The target was an RNA-binding protein from Chloroflexota, or possibly one domain of it: MVAKEGKMCLAKVYLSTNGQRELLVEEVTSLKIEGKMLHLRTLFGEQKEIAAAVREVDFQNSTITLDKLG

The starting binder was an antibody Fv: VH: QVQLVQSGAEVKKPGSSVKVSCKASGGTLRKQAISWVRQAPGQGLEWMGWILSFGNIENYAQKFQGRVIITADESSNTAYMELNSLKSEDTAVYYCAKNFFRGRGSRPSLGGYYIDIWGQGTMVTVSS VL: DIVLTQTPLSLPVSLGDQASISCRSSQSLLDSDGNTYLHWYLQKPGQSPKLLIYKVSNRYSGVPDRFSGSGSGTDFTLKISRVEAEDLGVYFCSQSRLNDPVTFGAGTKLELK

Predicted starting complex, target first:
Amino acid sequence: MVAKEGKMCLAKVYLSTNGQRELLVEEVTSLKIEGKMLHLRTLFGEQKEIAAAVREVDFQNSTITLDKLG
Amino acid sequence: QVQLVQSGAEVKKPGSSVKVSCKASGGTLRKQAISWVRQAPGQGLEWMGWILSFGNIENYAQKFQGRVIITADESSNTAYMELNSLKSEDTAVYYCAKNFFRGRGSRPSLGGYYIDIWGQGTMVTVSS
Amino acid sequence: DIVLTQTPLSLPVSLGDQASISCRSSQSLLDSDGNTYLHWYLQKPGQSPKLLIYKVSNRYSGVPDRFSGSGSGTDFTLKISRVEAEDLGVYFCSQSRLNDPVTFGAGTKLELK
């Protein structure tokens, strides 16, 4: 879903590994940081858990980049 | 400049819950994380967690995991902190505070932050 | 969690004195972006904390230039070149590395002799 007038644009989540970015989630509705684990929920209710750290949030491009732990 | 106005003081019994509101004016919460920090009488500052409504990113202090729920409602420009299963040691002033995030690379992004604006505080007293 | 240790816990001064407050962290506060996320706050009695210095040495808007911060890695210092009555209160250091829980030092009370 792309940003529309009167509606919030949900963020894309990328996983960064060795300098390459892989799209992990198209539209995230929740990202919870719990120690070394992130708990993500997608627009369609899918839940993902990943050992990663948040590297950056880009408000202009509506993206979140994660660094895989390890 | 953003201002944060918190809901009024509360007196609660042990075992109950409290929900403190934090309304922002003079700016939007969308690109600002809201931290909740408490201070027991005569004590130092204890961070409870923060939420960034962009991406609905939540980060909680481990001490409060499972007891605290921090939310943000962009339509009302208000953040909330709910603390459950209250105990007498939860008696404190609860502050909401705005985190300024700055980016790196080609666009602003979350690389780190600092708390710059604090609400006036909400006294929560837990007593039988 | 990253532990911040402040010294001294109480700092009696006369007005006009130079004051120096130390904050030591249990691990480096340098982030992968090249910044160090160590900050200083002043809390006057009955008031909310106020930001003084962010990222080691940057004065927040409206903070007088008699306040300065320095340090790197794990050792940090806040200095007040000439203490004024309005500077009295409790000073806290804090760290806010992105993926770590935010922590505060125990505070240093700057008070008149």

All structures and binding outcomes described here were computed rather than measured. Numbering is sequential along each chain. Binder residues are marked VH or VL, and unmarked residues belong to the target.

The site centred on two stretches of the target, Thr29 to Ile33 and Ala53 to Ile64, both largely strand. VH CDR-H2 paired with the backbone of Leu31 and Ile33 and reached a nonpolar surface around Val57, Phe59 and Ile64. VH CDR-H3 lay along Glu56 to Asp58, and VL CDR-L3 met Ala53 and Val54. Each step was made from, and compared with, the best design so far, called the baseline.

Step 1 changed VH glycine 55 to aspartate in CDR-H2. Predicted binding was far worse than that of the baseline, and the change was dropped. The glycine had only grazed Val28 to Leu31 and Ile64. The variant could not be placed reliably, but a carboxylate may have been costly to bury among these largely nonpolar neighbours.

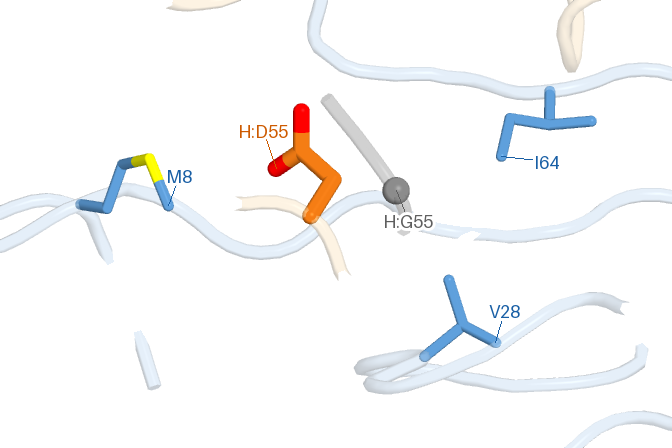
VH glycine 55 to aspartate is overlaid on the earlier pose, with the old residue gray, the new one orange and target Met8, Val28 and Ile64 blue. Here and below, any dashes link polar atoms that lie close in one sampled model; only those that persist from model to model count as bonds in the text.

Step 2 changed VH asparagine 59 to phenylalanine in CDR-H2 and VH serine 109 to methionine in CDR-H3. With both in place, the target was predicted to be engaged about as well as by the baseline, which stood. VH Phe59 rested on Ile33, as the asparagine had. VH Met109 turned a glancing contact into packing and a backbone hydrogen bond with Val57, without evident net benefit.

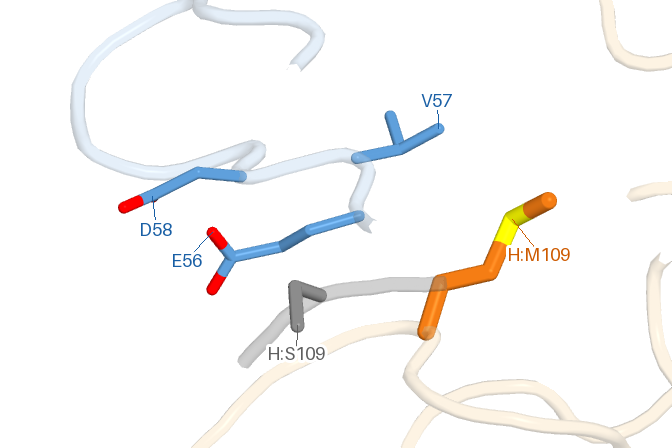
VH serine 109 to methionine is shown beside Glu56, Val57 and Asp58.

Step 3 changed VH leucine 52 to arginine in CDR-H2. The variant's modelled engagement faded sharply, and it was discarded. The leucine had lain against the ring of Phe59. No dependable pose emerged, but a long, charged side chain was probably a poor substitute at this hydrophobic contact.

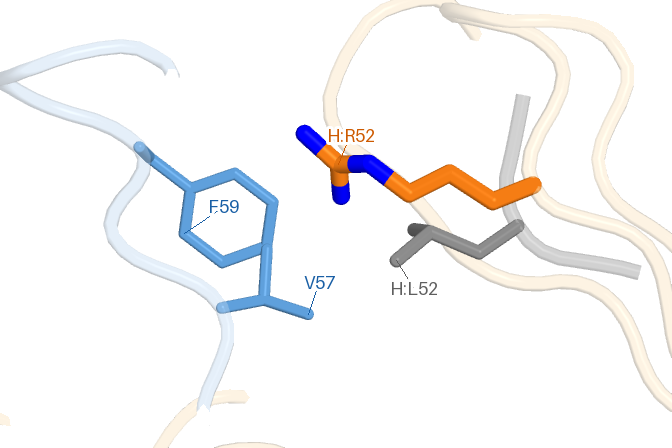
VH leucine 52 to arginine is overlaid on the earlier pose near Val57 and Phe59.

Step 4 changed VH isoleucine 57 to leucine in CDR-H2 and VH leucine 110 to isoleucine in CDR-H3. Computed binding was far worse than the baseline's, and neither was kept. VH Leu57 retained Leu31 and Ile33 but lost Ile64, while VH Ile110 retained Glu56 and exchanged Val57 for Arg55. New backbone hydrogen bonds from VH Gly55 did not compensate. Both changes preserved size and hydrophobicity, which suggested that branching mattered.

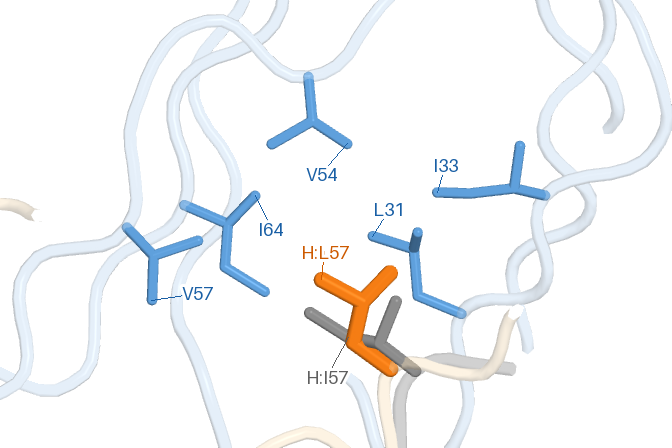
VH isoleucine 57 to leucine is shown among Leu31, Ile33, Val54, Val57 and Ile64.

Step 5 changed VH lysine 31 to asparagine in CDR-H1 and VH leucine 52 to glutamate. The target was predicted to be engaged far less well, and the baseline stood. Both original side chains had leaned on Phe59, and the variant's placement was uncertain. As in step 3, losing nonpolar contact with that ring was a plausible cause, although the two changes were not separated.

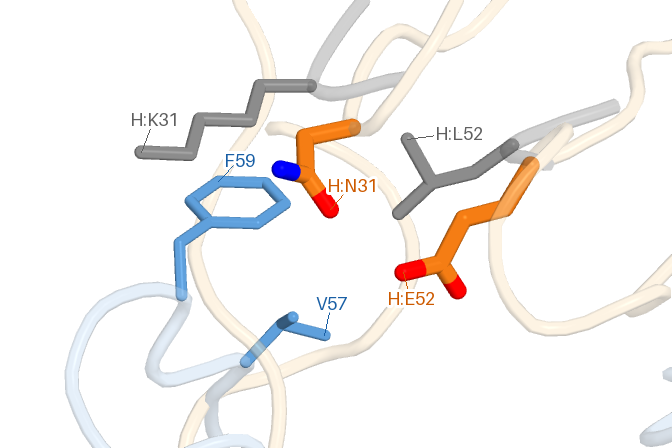
VH lysine 31 to asparagine and VH leucine 52 to glutamate are overlaid on the earlier pose near Val57 and Phe59.

Step 6 changed VH leucine 110 to isoleucine alone. Predicted engagement weakened, and the leucine stayed. Both isomers contacted Glu56 and Val57, so the contacts did not explain the loss. It was smaller than in step 4, implying that VH Leu57 had added to the damage there.

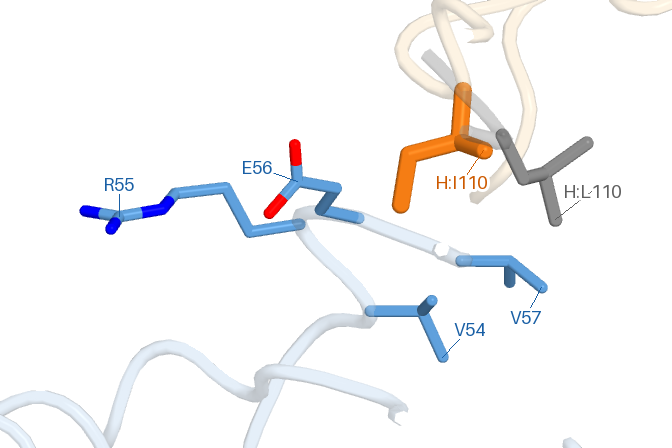
VH leucine 110 to isoleucine is shown along Val54 to Val57.

Step 7 changed VH arginine 30 to serine in CDR-H1 and VH proline 108 to isoleucine in CDR-H3. Predicted binding improved, and this variant became the baseline. VH position 30 remained peripheral. Where the proline had only skimmed the target, VH Ile108 formed a backbone hydrogen bond with Val57 and packed against Phe59. Nearby, VH Ser106 gained hydrogen bonds to Asp58 and the Phe59 backbone, although VL Asn99 lost Val54. Replacing proline frees a backbone NH and may have let the loop align with the strand, but neither change was tested alone.

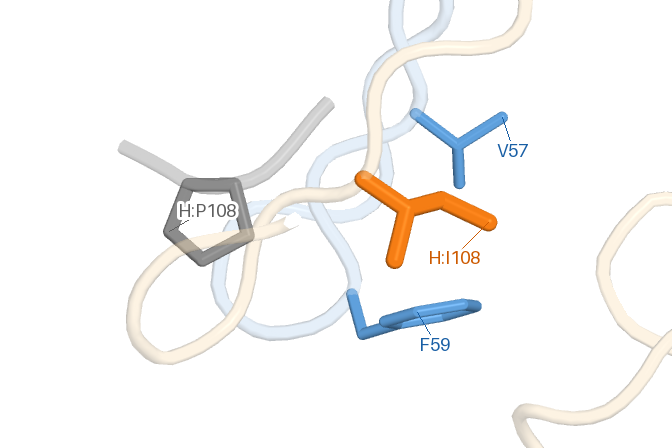
VH proline 108 to isoleucine is shown near Val57 and Phe59, with the old binder overlaid on the new pose.

Step 8 changed VL asparagine 99 to isoleucine in CDR-L3. The modelled variant engaged the target about as well as the baseline and was not adopted. The side chain left Ala53 for Lys36 and Leu69, apparently an even exchange at the edge of the site.

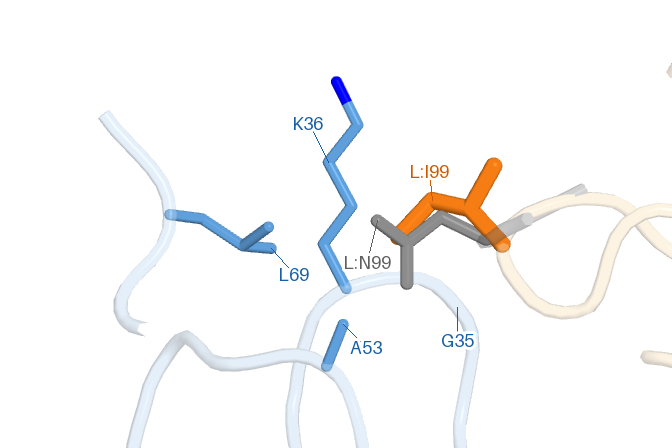
VL asparagine 99 to isoleucine is shown with Gly35, Lys36, Ala53 and Leu69.

Step 9 changed VH isoleucine 57 to aspartate and VH isoleucine 108 to asparagine. Computed engagement fell steeply, and both were rejected. VH Ile57 had covered Leu31 and Ile64, and VH Ile108 had covered Phe59. No trustworthy pose was obtained, but polar groups presumably suited one or both of these hydrophobic surfaces poorly.

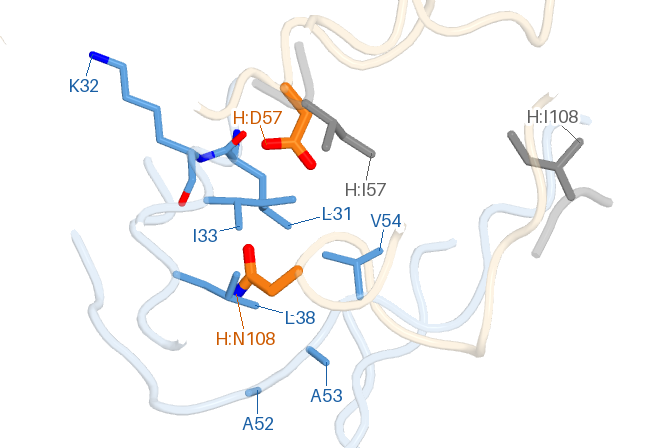
VH isoleucine 57 to aspartate and VH isoleucine 108 to asparagine are overlaid on the earlier pose, with Leu31, Ile33 and Val54 among the residues drawn.

Step 10 changed VH serine 109 to tyrosine and VH glycine 111 to aspartate, both in CDR-H3. Binding was predicted to be better than the baseline's, and both were carried forward. VH Tyr109 lay against Glu56, which the serine had only brushed. VH Asp111, like the glycine, scarcely reached Val54 and Arg55. Either the added packing or a loose attraction between the aspartate and Arg55 could have contributed.

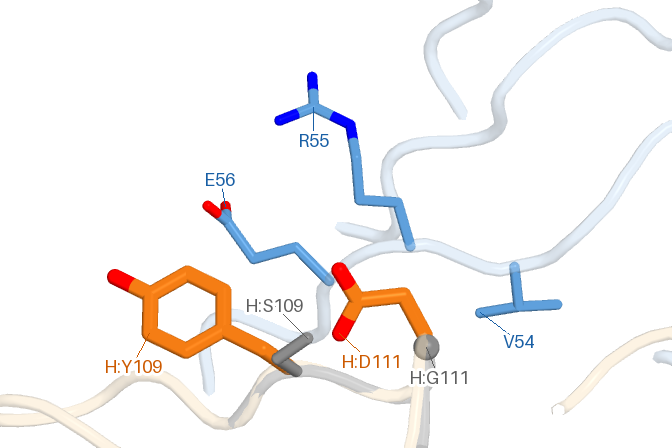
VH serine 109 to tyrosine and VH glycine 111 to aspartate are shown beside Val54, Arg55 and Glu56.

Step 11 changed VH isoleucine 108 to glutamate and VH leucine 110 to tryptophan. With these in place, the target was predicted to be engaged less well, and the baseline stood. The original residues had made backbone hydrogen bonds with Val57 and Arg55, respectively, whereas neither replacement held a stable contact. The pose shifted and VH Ser106 lost its hydrogen bonds, although VH Arg104 gained a salt bridge with Glu56. Negative charge near Asp58, the bulky indole, or both may have displaced the loop.

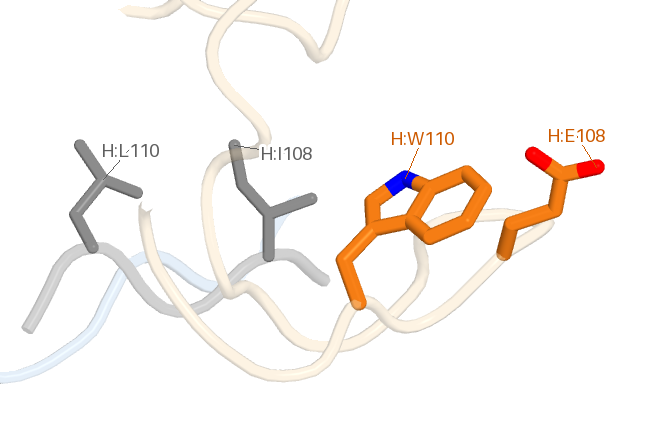
VH isoleucine 108 to glutamate and VH leucine 110 to tryptophan are shown with the old binder overlaid on the new pose.

Step 12 changed VH asparagine 56 to tyrosine in CDR-H2 and VH serine 106 to phenylalanine in CDR-H3. Predicted engagement remained roughly steady, and neither was kept. In a shifted pose, VH Tyr56 left Ser30 and Leu31 for Met8, Val57, Phe59 and Ile64, while VH Phe54 lost Val57, Phe59 and Ser62. VH Phe106 kept the backbone bond with Phe59 but gave up the hydrogen bond to Asp58. In CDR-H2, one aromatic ring seemed largely to have replaced another.

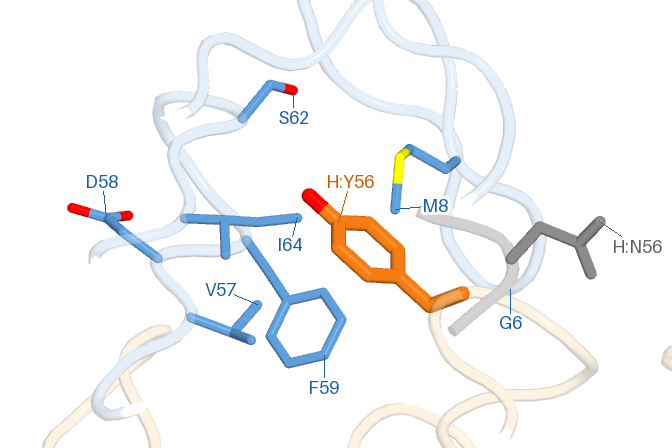
VH asparagine 56 to tyrosine is shown near Gly6, Met8, Val57, Phe59 and Ile64.

Step 13 changed VH glycine 55 to phenylalanine. Computed binding was better than that of the baseline, and the change was adopted. The glycine had by then formed a backbone hydrogen bond with Leu31. The ring instead settled among Cys9, Ala11, Val57, Asp58, Phe59, Ser62 and Ile64, and VH Phe54 exchanged Val57 and Ser62 for Cys9. Filling this mostly nonpolar pocket probably explained the gain, consistent with the poor result for aspartate here.

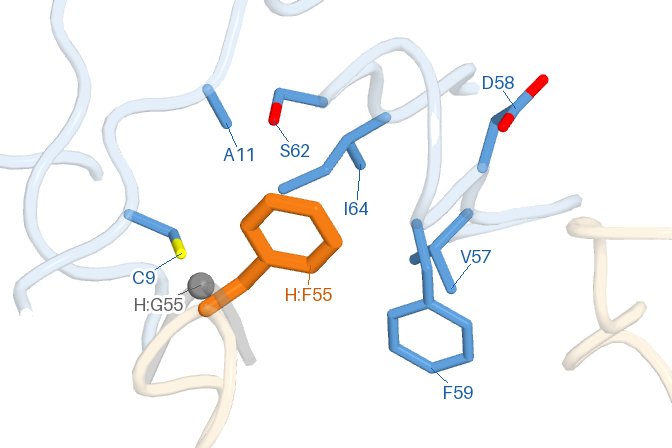
VH glycine 55 to phenylalanine is shown among Cys9, Ala11, Val57, Phe59, Ser62 and Ile64.

Step 14 changed VH phenylalanine 55 to leucine and, in CDR-L3, VL leucine 98 to phenylalanine. The variant was predicted to engage the target less well than the baseline and was set aside. VH Leu55 kept Cys9, Ala11, Ser62 and Ile64 but no longer packed against Val57, Asp58 or Phe59. VL Phe98 added Ala53 to the existing Val54 contact, and VH Arg107 gained salt bridges with Glu56 and Asp58. An underfilled pocket was a plausible cause, though not an isolated one.

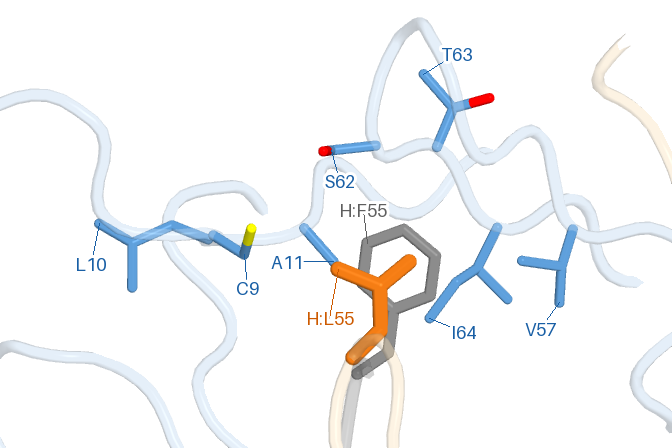
VH phenylalanine 55 to leucine is shown with Cys9, Ala11, Val57, Ser62 and Ile64.

Step 15 combined VH phenylalanine 55 to leucine with VH isoleucine 108 to valine. Modelled engagement faded, and the baseline was retained. VH Leu55 lost the same contacts as before, and VH Val108 kept its backbone bond with Val57 but ceased to pack against that residue. The two setbacks sharing VH Leu55 pointed to the missing ring, although the shorter valine may also have contributed.

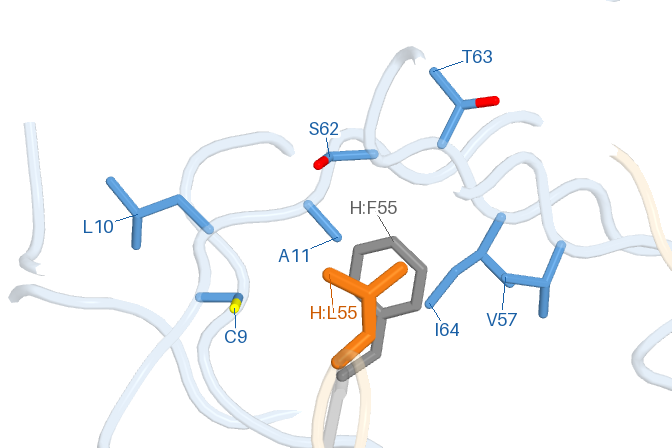
VH phenylalanine 55 to leucine is shown near Cys9 to Ala11, Val57 and Ser62 to Ile64.

Step 16 changed VH serine 106 to valine and VL leucine 98 to glycine. Predicted binding was on par with that of the baseline, which was kept. VH Val106 lost the hydrogen bond to Asp58 but preserved the backbone bond with Phe59 and the contact with Gln60. VL Gly98 released Val54, whose backbone gained a hydrogen bond with VL Asn99. Neither original side chain appeared essential, perhaps because neighbours compensated.

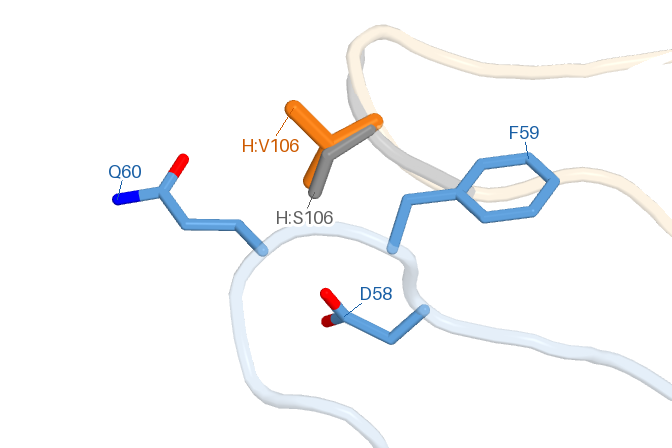
VH serine 106 to valine is shown beside Asp58, Phe59 and Gln60.

The best design overall came from step 13 and was predicted to bind far better than the starting Fv, through a confidently modelled interface. It carried VH Ser30, VH Phe55, VH Ile108, VH Tyr109 and VH Asp111.

Its sequence was: VH: QVQLVQSGAEVKKPGSSVKVSCKASGGTLSKQAISWVRQAPGQGLEWMGWILSFFNIENYAQKFQGRVIITADESSNTAYMELNSLKSEDTAVYYCAKNFFRGRGSRIYLDGYYIDIWGQGTMVTVSS VL: DIVLTQTPLSLPVSLGDQASISCRSSQSLLDSDGNTYLHWYLQKPGQSPKLLIYKVSNRYSGVPDRFSGSGSGTDFTLKISRVEAEDLGVYFCSQSRLNDPVTFGAGTKLELK

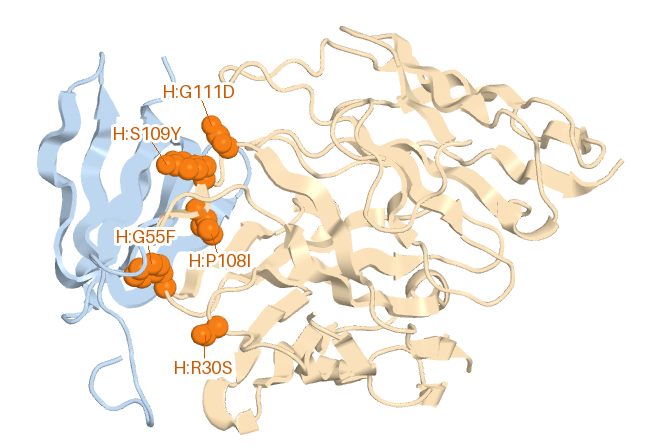
The whole final complex is shown with the target pale blue, the binder pale orange and the side chains that differ from the start as orange spheres.

Taken together, the predictions favored a binder that paired its backbone with two target strands and covered the adjoining surface with well-fitting hydrophobic side chains. VH Asn56, VH Glu58 and VH Tyr60 supplied the pairing along Leu31 to Ile33, while VH Ser106, VH Ile108 and VH Leu110 bonded to Phe59, Val57 and Arg55. The clearest side-chain gain came from phenylalanine at VH 55, in the pocket around Ala11, Val57 and Ile64. The predictions also favored leucine at VH 52 against Phe59, isoleucine at VH 57 against Leu31 and Ile64, and leucine at VH 110 against Val54 and Val57. VH Ile108 and VH Tyr109 added packing, but each arrived with a second change and could not be credited alone. VH 106, VL 98 and VL 99 appeared more tolerant.

The predictions argued against the charged residues tried at VH 52 and VH 55 and, on the evidence of paired changes, against polar or charged residues at VH 57 and VH 108 and tryptophan at VH 110. Even conservative changes were disfavored when they altered branching at VH 57 or VH 110, or replaced the ring at VH 55 with leucine.